Fitting a nanobody to a single-stranded DNA-binding protein

How does a binder hold on to a surface so rich in charge? The target here was a single-stranded DNA-binding protein, and the site lay mostly on beta strands, where arginines and glutamates alternated with small polar residues and the occasional aromatic ring. Such a surface offers salt bridges and backbone hydrogen bonds, but water competes for both, and its nonpolar patches are scattered.

The target sequence: MKERITIVGNVAATPELRRMPSGDAVVSFRVGVTERRQDRQTSQWVDGRTSWYRVSAYRGLAENIHRSIGSGERVFVSGRFSLQEWETDTKKGVSAEIEAEAVGHDLRWGTTVYTRTGARSEDSAGHDASHPAGPVDDDGWAAPGAVGEEARVGATPF

The starting nanobody: QVQLQESGGGLVQTGGSLRLSCKASGRTSSLYAMAWSRQAPGKQREFVASISLSDGTKYYSGSVKGRFTVSRDNAKETVYLQMNDLKPEDSAVYYCAASDWKEPFFGPAVYLYWGRGTQVTVSS

The predicted pose of the binder on its target:
Amino acid sequence: MKERITIVGNVAATPELRRMPSGDAVVSFRVGVTERRQDRQTSQWVDGRTSWYRVSAYRGLAENIHRSIGSGERVFVSGRFSLQEWETDTKKGVSAEIEAEAVGHDLRWGTTVYTRTGARSEDSAGHDASHPAGPVDDDGWAAPGAVGEEARVGATPF
Amino acid sequence: QVQLQESGGGLVQTGGSLRLSCKASGRTSSLYAMAWSRQAPGKQREFVASISLSDGTKYYSGSVKGRFTVSRDNAKETVYLQMNDLKPEDSAVYYCAASDWKEPFFGPAVYLYWGRGTQVTVSS
Repeated sequence: MKERITIVGNVAATPELRRMPSGDAVVSFRVGVTERRQDRQTSQWVDGRTSWYRVSAYRGLAENIHRSIGSGERVFVSGRFSLQEWETDTKKGVSAEIEAEAVGHDLRWGTTVYTRTGARSEDSAGHDASHPAGPVDDDGWAAPGAVGEEARVGATPF
Repeated sequence: QVQLQESGGGLVQTGGSLRLSCKASGRTSSLYAMAWSRQAPGKQREFVASISLSDGTKYYSGSVKGRFTVSRDNAKETVYLQMNDLKPEDSAVYYCAASDWKEPFFGPAVYLYWGRGTQVTVSS
């Protein structure tokens, strides 16, 4: 079983959405987590090492990430973590990878406007009550359907 | 869009060799990388090797470096995995995958196209 991790960092390039032949959405993007350190010589805070994570997500979460998250934005990511060692003829490295289960903006640096997935498609003529829009991932009582979870179980994370 | 077909799997004794092939067809001009992964029963899928279609750079997992070689034949749109010095732990279903993402990558999410897999069984 892969370990779980939560990171907070900055999105590199804008997440790109792709569709598998099955029609399922997938997104992949990099998040950089940069350490801040105090320089012993100057007492100034400087950037230290940056750890790069490749983040992926599927179906509904992928679509929401694509519509919500842009380059440079600060996010938290929670999900299944793995390390992939790799080698070429000249270099060795390790790729840190997260299959995301949750992604959100880090509100320390900005605000957001929340729209529940599917809420507007559920607003029919004559429907007066607004649906609740929670600040966290709601389960089935007010949340959009679980289409992503069903397909994720049957689809390849591989 | 893109279809991948693996071949070359089979049964082989420890220390033996196999060569897997993966032929890509369809809209292959958009591809930037092709890769091999494998999955043994009860285990998670793992990266084996990949090749960049733009510059030919070859990447290997540490577990196969020095024993396996990925290569390509662009005229036939085919990628190969030469597997030498096979061990029982190499037994798995081997999958070919292809990506239209520009970055080199080792995780499954950037590989949008997958073959059906070919079984490799290494007996002791």

All complexes were computer models, and the binding outcomes drawn from them were predictions rather than measurements. Residues were numbered sequentially along each chain, without an antibody numbering scheme.

At the start, the nanobody's CDR3 loop made most of the contacts, reaching from the target's Arg18 and Pro21 across to Arg54 and Trp86. CDR2 met the target near Trp86 and Thr88, while framework Tyr60 formed a backbone hydrogen bond with the target's Glu87. Each variant was built on, and compared with, the best design so far, which I will call the template.

The first variant was Tyr59Trp + Tyr113Glu, and its predicted effect was strongly negative. In the template, Tyr59 of CDR2 lay against the target's Trp86 and Thr88, and Tyr113 of CDR3 rested on the target's Pro21. The variant could not be docked with confidence. A bulkier ring at one contact or a charge at the other might have been responsible.

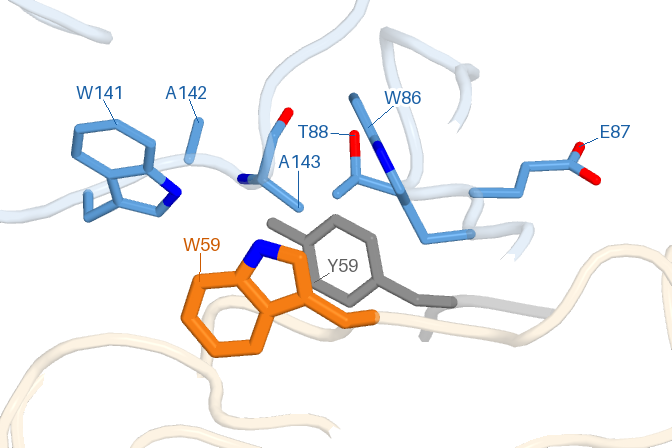
Tyr59Trp is shown with target residues including Trp86, Glu87 and Thr88, with the old side chain gray, the new one orange and the target's residues blue. In every panel, a dashed line is a polar contact in that particular model; the text counts only contacts that most of the models share.

Trp101Asn, in CDR3, had an essentially neutral predicted effect. The tryptophan had covered the target's Glu16, Arg18 and Ser28, whereas the small, polar asparagine only grazed Arg18. Apparently the large ring contributed less than its footprint suggested. The template stayed as it was.

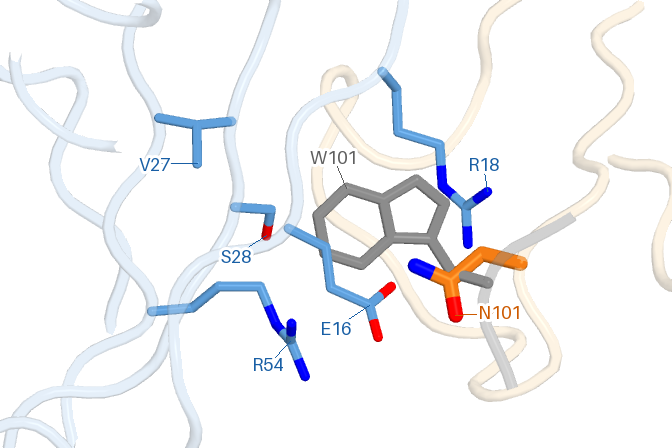
Trp101Asn is shown with the target's Glu16, Arg18, Val27, Ser28 and Arg54.

For Tyr59Arg, the predicted effect was strongly negative. The ring that had packed on the target's Trp86 and Thr88 became a flexible, charged chain, and no reliable pose emerged. Since nothing else changed, this result pointed directly to position 59.

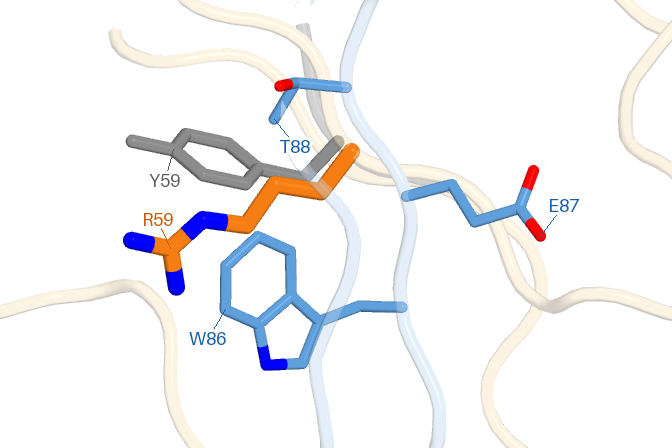
Tyr59Arg is shown with the target's Trp86, Glu87 and Thr88.

Tyr59Lys + Tyr113Phe gave a large negative predicted effect. Phenylalanine preserved the kind of ring that had met the target's Pro21, while lysine removed the one beside Trp86, and the model found no convincing arrangement. By analogy with arginine, lysine was the likelier cause, though it was not tested alone.

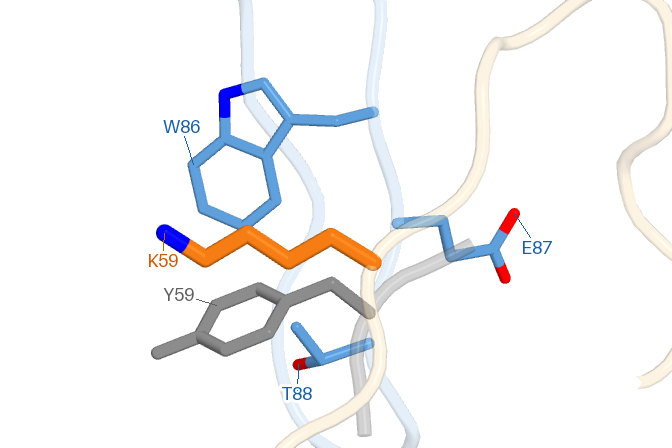
Tyr59Lys is shown with the target's Trp86, Glu87 and Thr88.

With Tyr59His + Tyr113Asn, the predicted effect was sharply negative. Histidine offered the target's Trp86 and Thr88 a smaller, more polar ring, and asparagine left Pro21 without its aromatic partner. The binder's placement became uncertain, and the two contributions could not be separated.

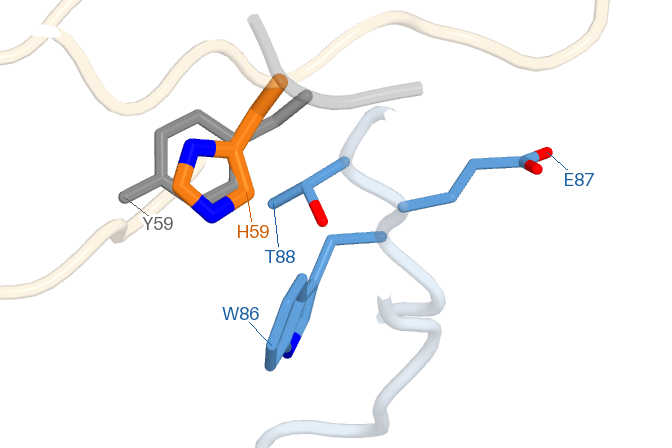
Tyr59His is shown with the target's Trp86, Glu87 and Thr88.

Glu103Lys reversed a charge in CDR3, and the predicted effect was negligible. The glutamate had formed a salt bridge with the target's Arg54, while the lysine settled on no lasting partner. That salt bridge seemed dispensable, perhaps because an exposed ion pair gains little over hydration. The replacement was not kept.

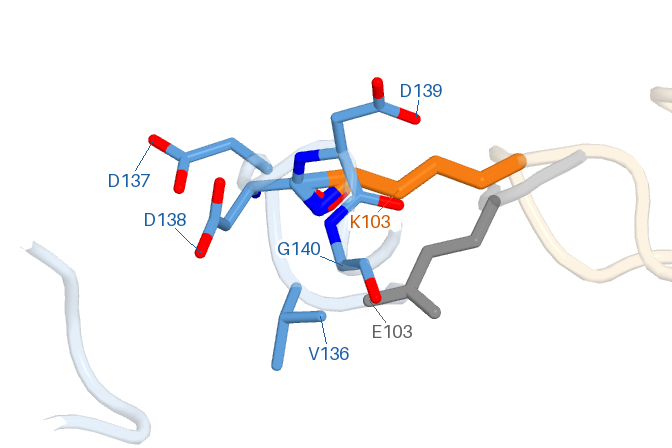
Glu103Lys is shown with the target's Val136, Asp137, Asp138, Asp139 and Gly140, with the old binder laid onto the new pose.

Next came Tyr59Phe, with a strongly negative predicted effect. Only a hydroxyl group had been removed, yet the pose that set this ring against the target's Trp86 and Thr88 was no longer dependable. An aromatic ring was evidently not enough. The template showed packing here but no hydrogen bond, so the contacts did not explain why the hydroxyl mattered.

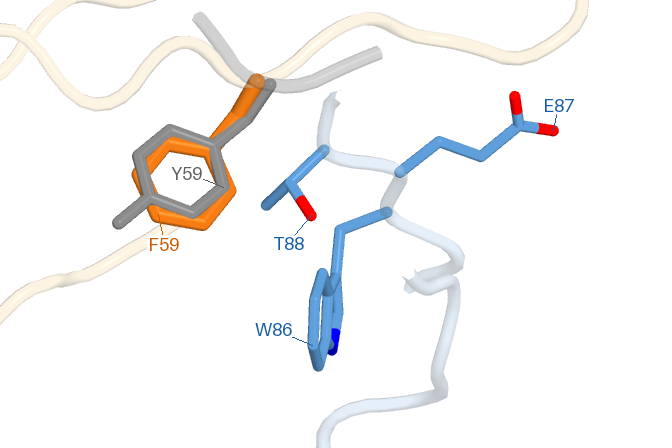
Tyr59Phe is shown with the target's Trp86, Glu87 and Thr88.

The predicted effect of Tyr59Gln + Gly107Arg was heavily negative. Besides losing the tyrosine beside the target's Trp86, this variant put a long side chain on a CDR3 glycine whose backbone had hydrogen-bonded to the target's Glu97. No trustworthy complex resulted. Arginine may have crowded that close approach, but the change at 59 could have sufficed.

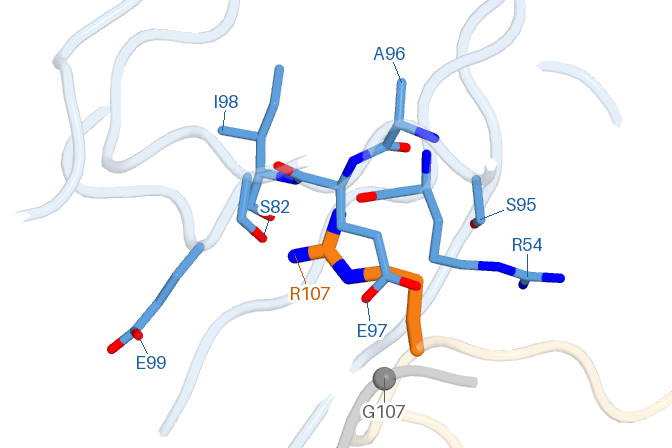
Gly107Arg is shown with target residues including Arg54, Ser95, Glu97 and Glu99, with the variant laid onto the earlier design's pose.

Tyr59Arg + Phe106Val had a plainly negative predicted effect. Phe106 of CDR3 had packed against the target's Gln84, Trp86 and Ser95, so both of the rings attending Trp86 were now gone. The setback was smaller than for Tyr59Arg alone, but with neither pose well defined, that was weak evidence in favor of valine.

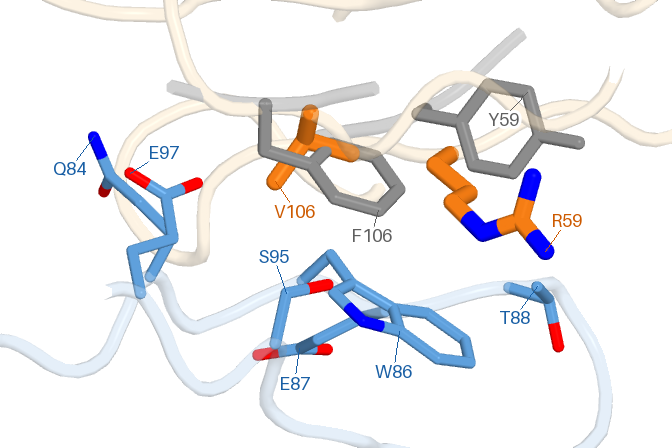
Tyr59Arg + Phe106Val is shown with the target's Gln84, Trp86, Glu87, Thr88, Ser95 and Glu97.

Phe106Lys produced a large negative predicted effect. Lysine brought a charge to the spot where the ring had covered the target's Gln84, Trp86 and Ser95, and the binder lost its well-defined position. This patch probably needed a nonpolar partner, despite the nearby Glu97 of the target.

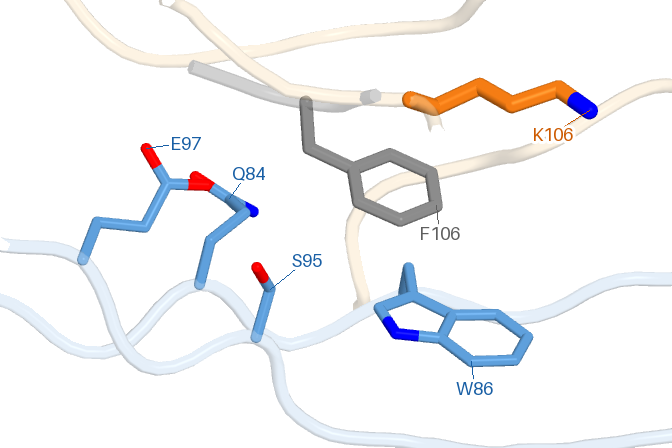
Phe106Lys is shown with the target's Gln84, Trp86, Ser95 and Glu97, with the variant laid onto the earlier design's pose.

For Trp101Gln + Phe106Ile, the predicted effect was close to neutral. Gln101 retained packing only on the target's Arg18, and Ile106 still met Gln84 and Trp86 but no longer Ser95. Set beside the lysine result, this suggested that hydrophobic bulk mattered more at 106 than aromaticity. Neither replacement was carried forward.

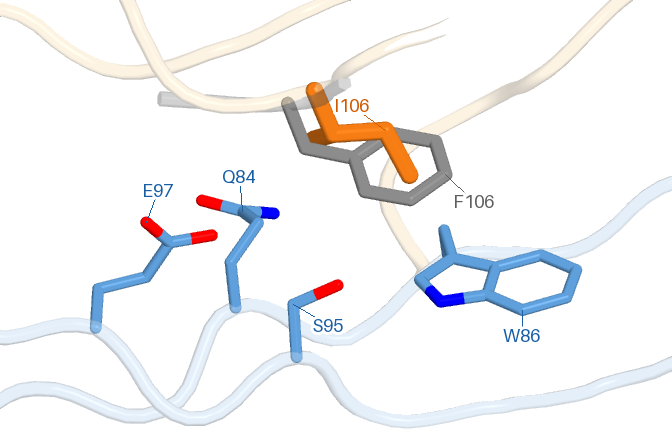
Phe106Ile is shown with the target's Gln84, Trp86, Ser95 and Glu97.

Glu103Leu was clearly negative in its predicted effect. The salt bridge to the target's Arg54 was removed, and the pose became doubtful. Lysine had given up the same bridge without penalty, so a better inference was that this position, facing a charged surface, preferred a polar side chain to a greasy one.

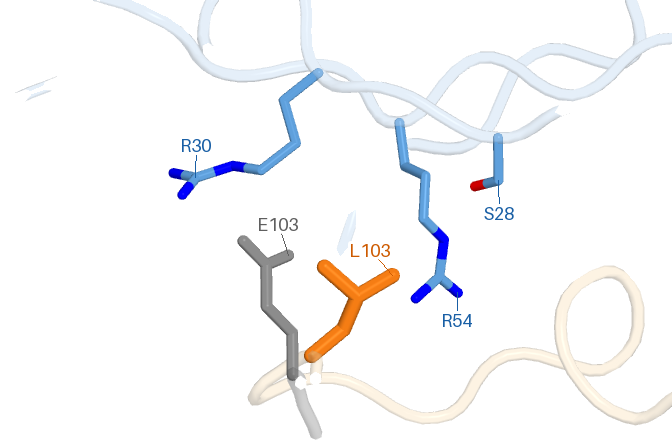
Glu103Leu is shown with the target's Ser28, Arg30 and Arg54.

Asp100Ser + Tyr113Arg, both in CDR3, had no appreciable predicted effect. Ser100 only brushed the target's Arg18, where aspartate had made a salt bridge, and Arg113 took over the packing on Pro21. Elsewhere, the binder's Ala109 gained a backbone hydrogen bond to the target's Tyr58, and its Leu112 reached the target's Val26. Gains may have offset losses, and the template was retained.

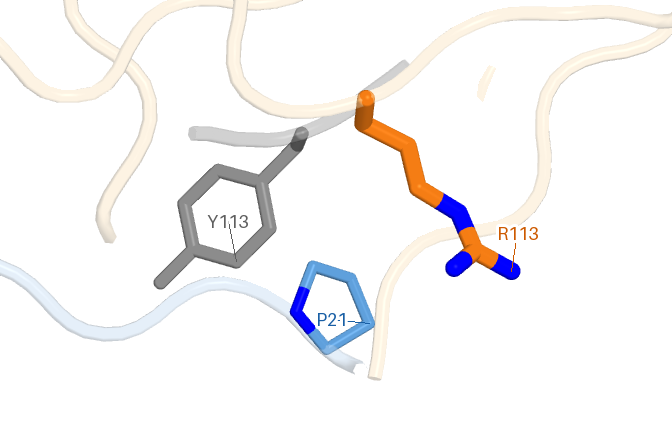
Tyr113Arg is shown with the target's Pro21.

With Gly107Leu + Ala109Phe came a strongly negative predicted effect. Both CDR3 residues had been small and close to the target, the glycine bonding to Glu97 through its backbone and the alanine touching Tyr58. The enlarged loop found no credible fit. Crowding was a reasonable explanation, although it could have arisen at either position.

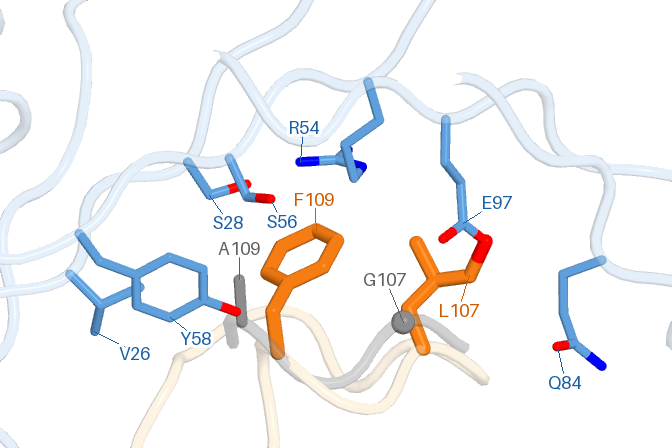
Gly107Leu + Ala109Phe is shown with target residues including Arg54, Ser56, Tyr58, Gln84 and Glu97.

Val110Phe, also in CDR3, had a strongly positive predicted effect and became the new template. Valine had made only glancing contact with the target's Ser28, and the phenylalanine showed no consistent target contact in this model. The binder's Ala109 gained a backbone hydrogen bond to the target's Tyr58, but that bond had appeared before without net benefit. The contacts therefore did not account for the gain, which may have reflected a better-organized loop.

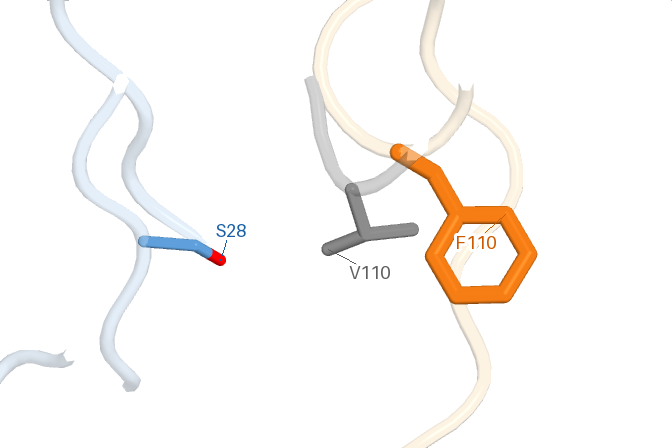
Val110Phe is shown with the target's Ser28.

On this template, the predicted effect of Lys58Thr + Ala109Pro was strongly negative. At position 58 in CDR2, either side chain only skimmed the target's Glu87 and Thr88. Pro109, however, lost alanine's packing and backbone hydrogen bond with the target's Tyr58, and just grazed Arg54. The pose shifted, with the binder's Phe105 moving from the target's Ser28 and Arg54 to Arg30 and Trp52, and its Phe106 exchanging Gln84 for Lys91. Proline, which restricts the backbone and lacks an amide hydrogen, was the more plausible cause, though it was not isolated.

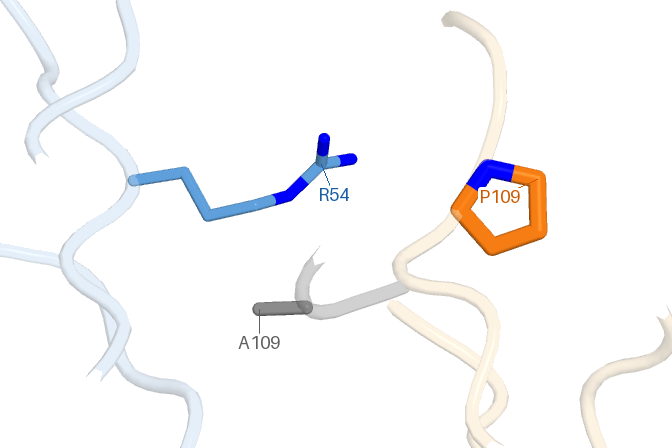
Ala109Pro is shown with the target's Arg54, with the old binder laid onto the new pose.

Trp101Phe + Phe105Ala had a clearly positive predicted effect, and both CDR3 replacements were kept. Phe101 preserved the template's contacts with the target's Glu16, Arg18, Val27 and Ser28, and added Val26. Ala105 scarcely reached the target's Arg54, where phenylalanine had packed on Ser28, Arg54 and Glu97. The binder's Asp100 gained packing and a backbone hydrogen bond with Arg18, and its Lys102 a backbone hydrogen bond with Glu16, while the backbone bonds from Phe106 to the target's Glu97 and from Ala109 to its Tyr58 disappeared. Reduced bulk may have let the loop settle differently, but neither replacement could be credited alone.

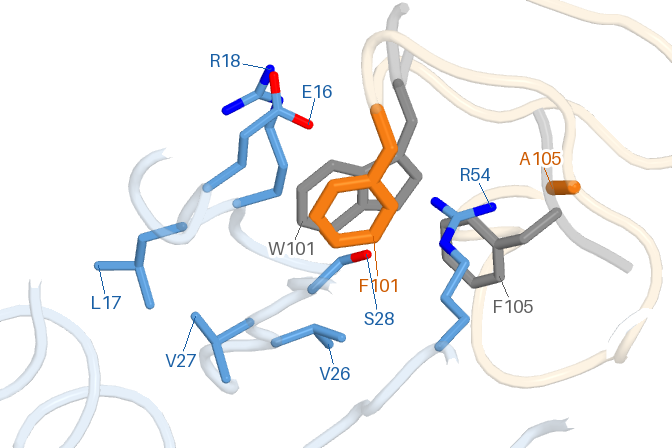
Trp101Phe + Phe105Ala is shown with the target's Glu16, Arg18, Val26, Val27, Ser28 and Arg54.

The best design overall thus carried Trp101Phe + Phe105Ala + Val110Phe. Its predicted binding was far better than that of the starting nanobody, with moderate confidence in the modelled interface.

The final sequence: QVQLQESGGGLVQTGGSLRLSCKASGRTSSLYAMAWSRQAPGKQREFVASISLSDGTKYYSGSVKGRFTVSRDNAKETVYLQMNDLKPEDSAVYYCAASDFKEPAFGPAFYLYWGRGTQVTVSS

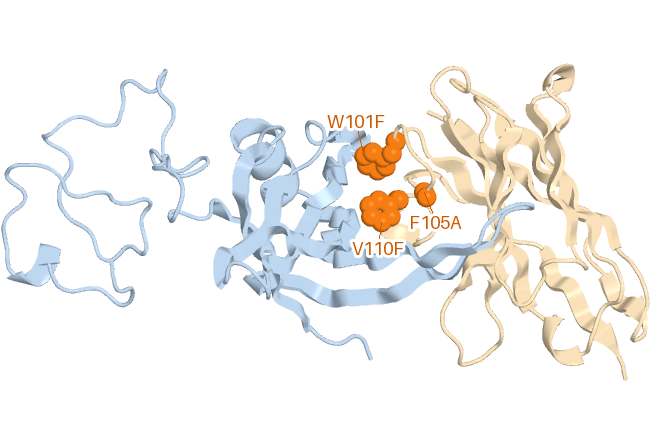
The whole final complex is shown with the target pale blue, the binder pale orange and the side chains that differ from the start as orange spheres.

In that model, the binder's Phe110 packed on the target's Ser28, Arg54, Val55, Ser56 and Glu97, occupying some of the surface vacated by Phe105. The binder's Glu103 formed salt bridges with the target's Arg30 and Arg54.

What, then, did this target want? Around its Trp86, the predictions favored tyrosine specifically at binder position 59 and a sizable hydrophobic residue, phenylalanine or perhaps isoleucine, at 106. Nearby, the framework backbone at 60 paired with the target's Glu87. Across the strands, they favored phenylalanine at 110, together with phenylalanine at 101 and alanine at 105 as a pair. Small residues at 107 and 109 looked safest, although those positions were only changed in combination. Position 103 appeared to need polarity more than a particular charge, while 100 and 113 tolerated serine and arginine together. The predictions argued against replacing Tyr59, putting lysine at 106 or leucine at 103, and, less certainly, adding bulk or proline where CDR3 ran close to the target.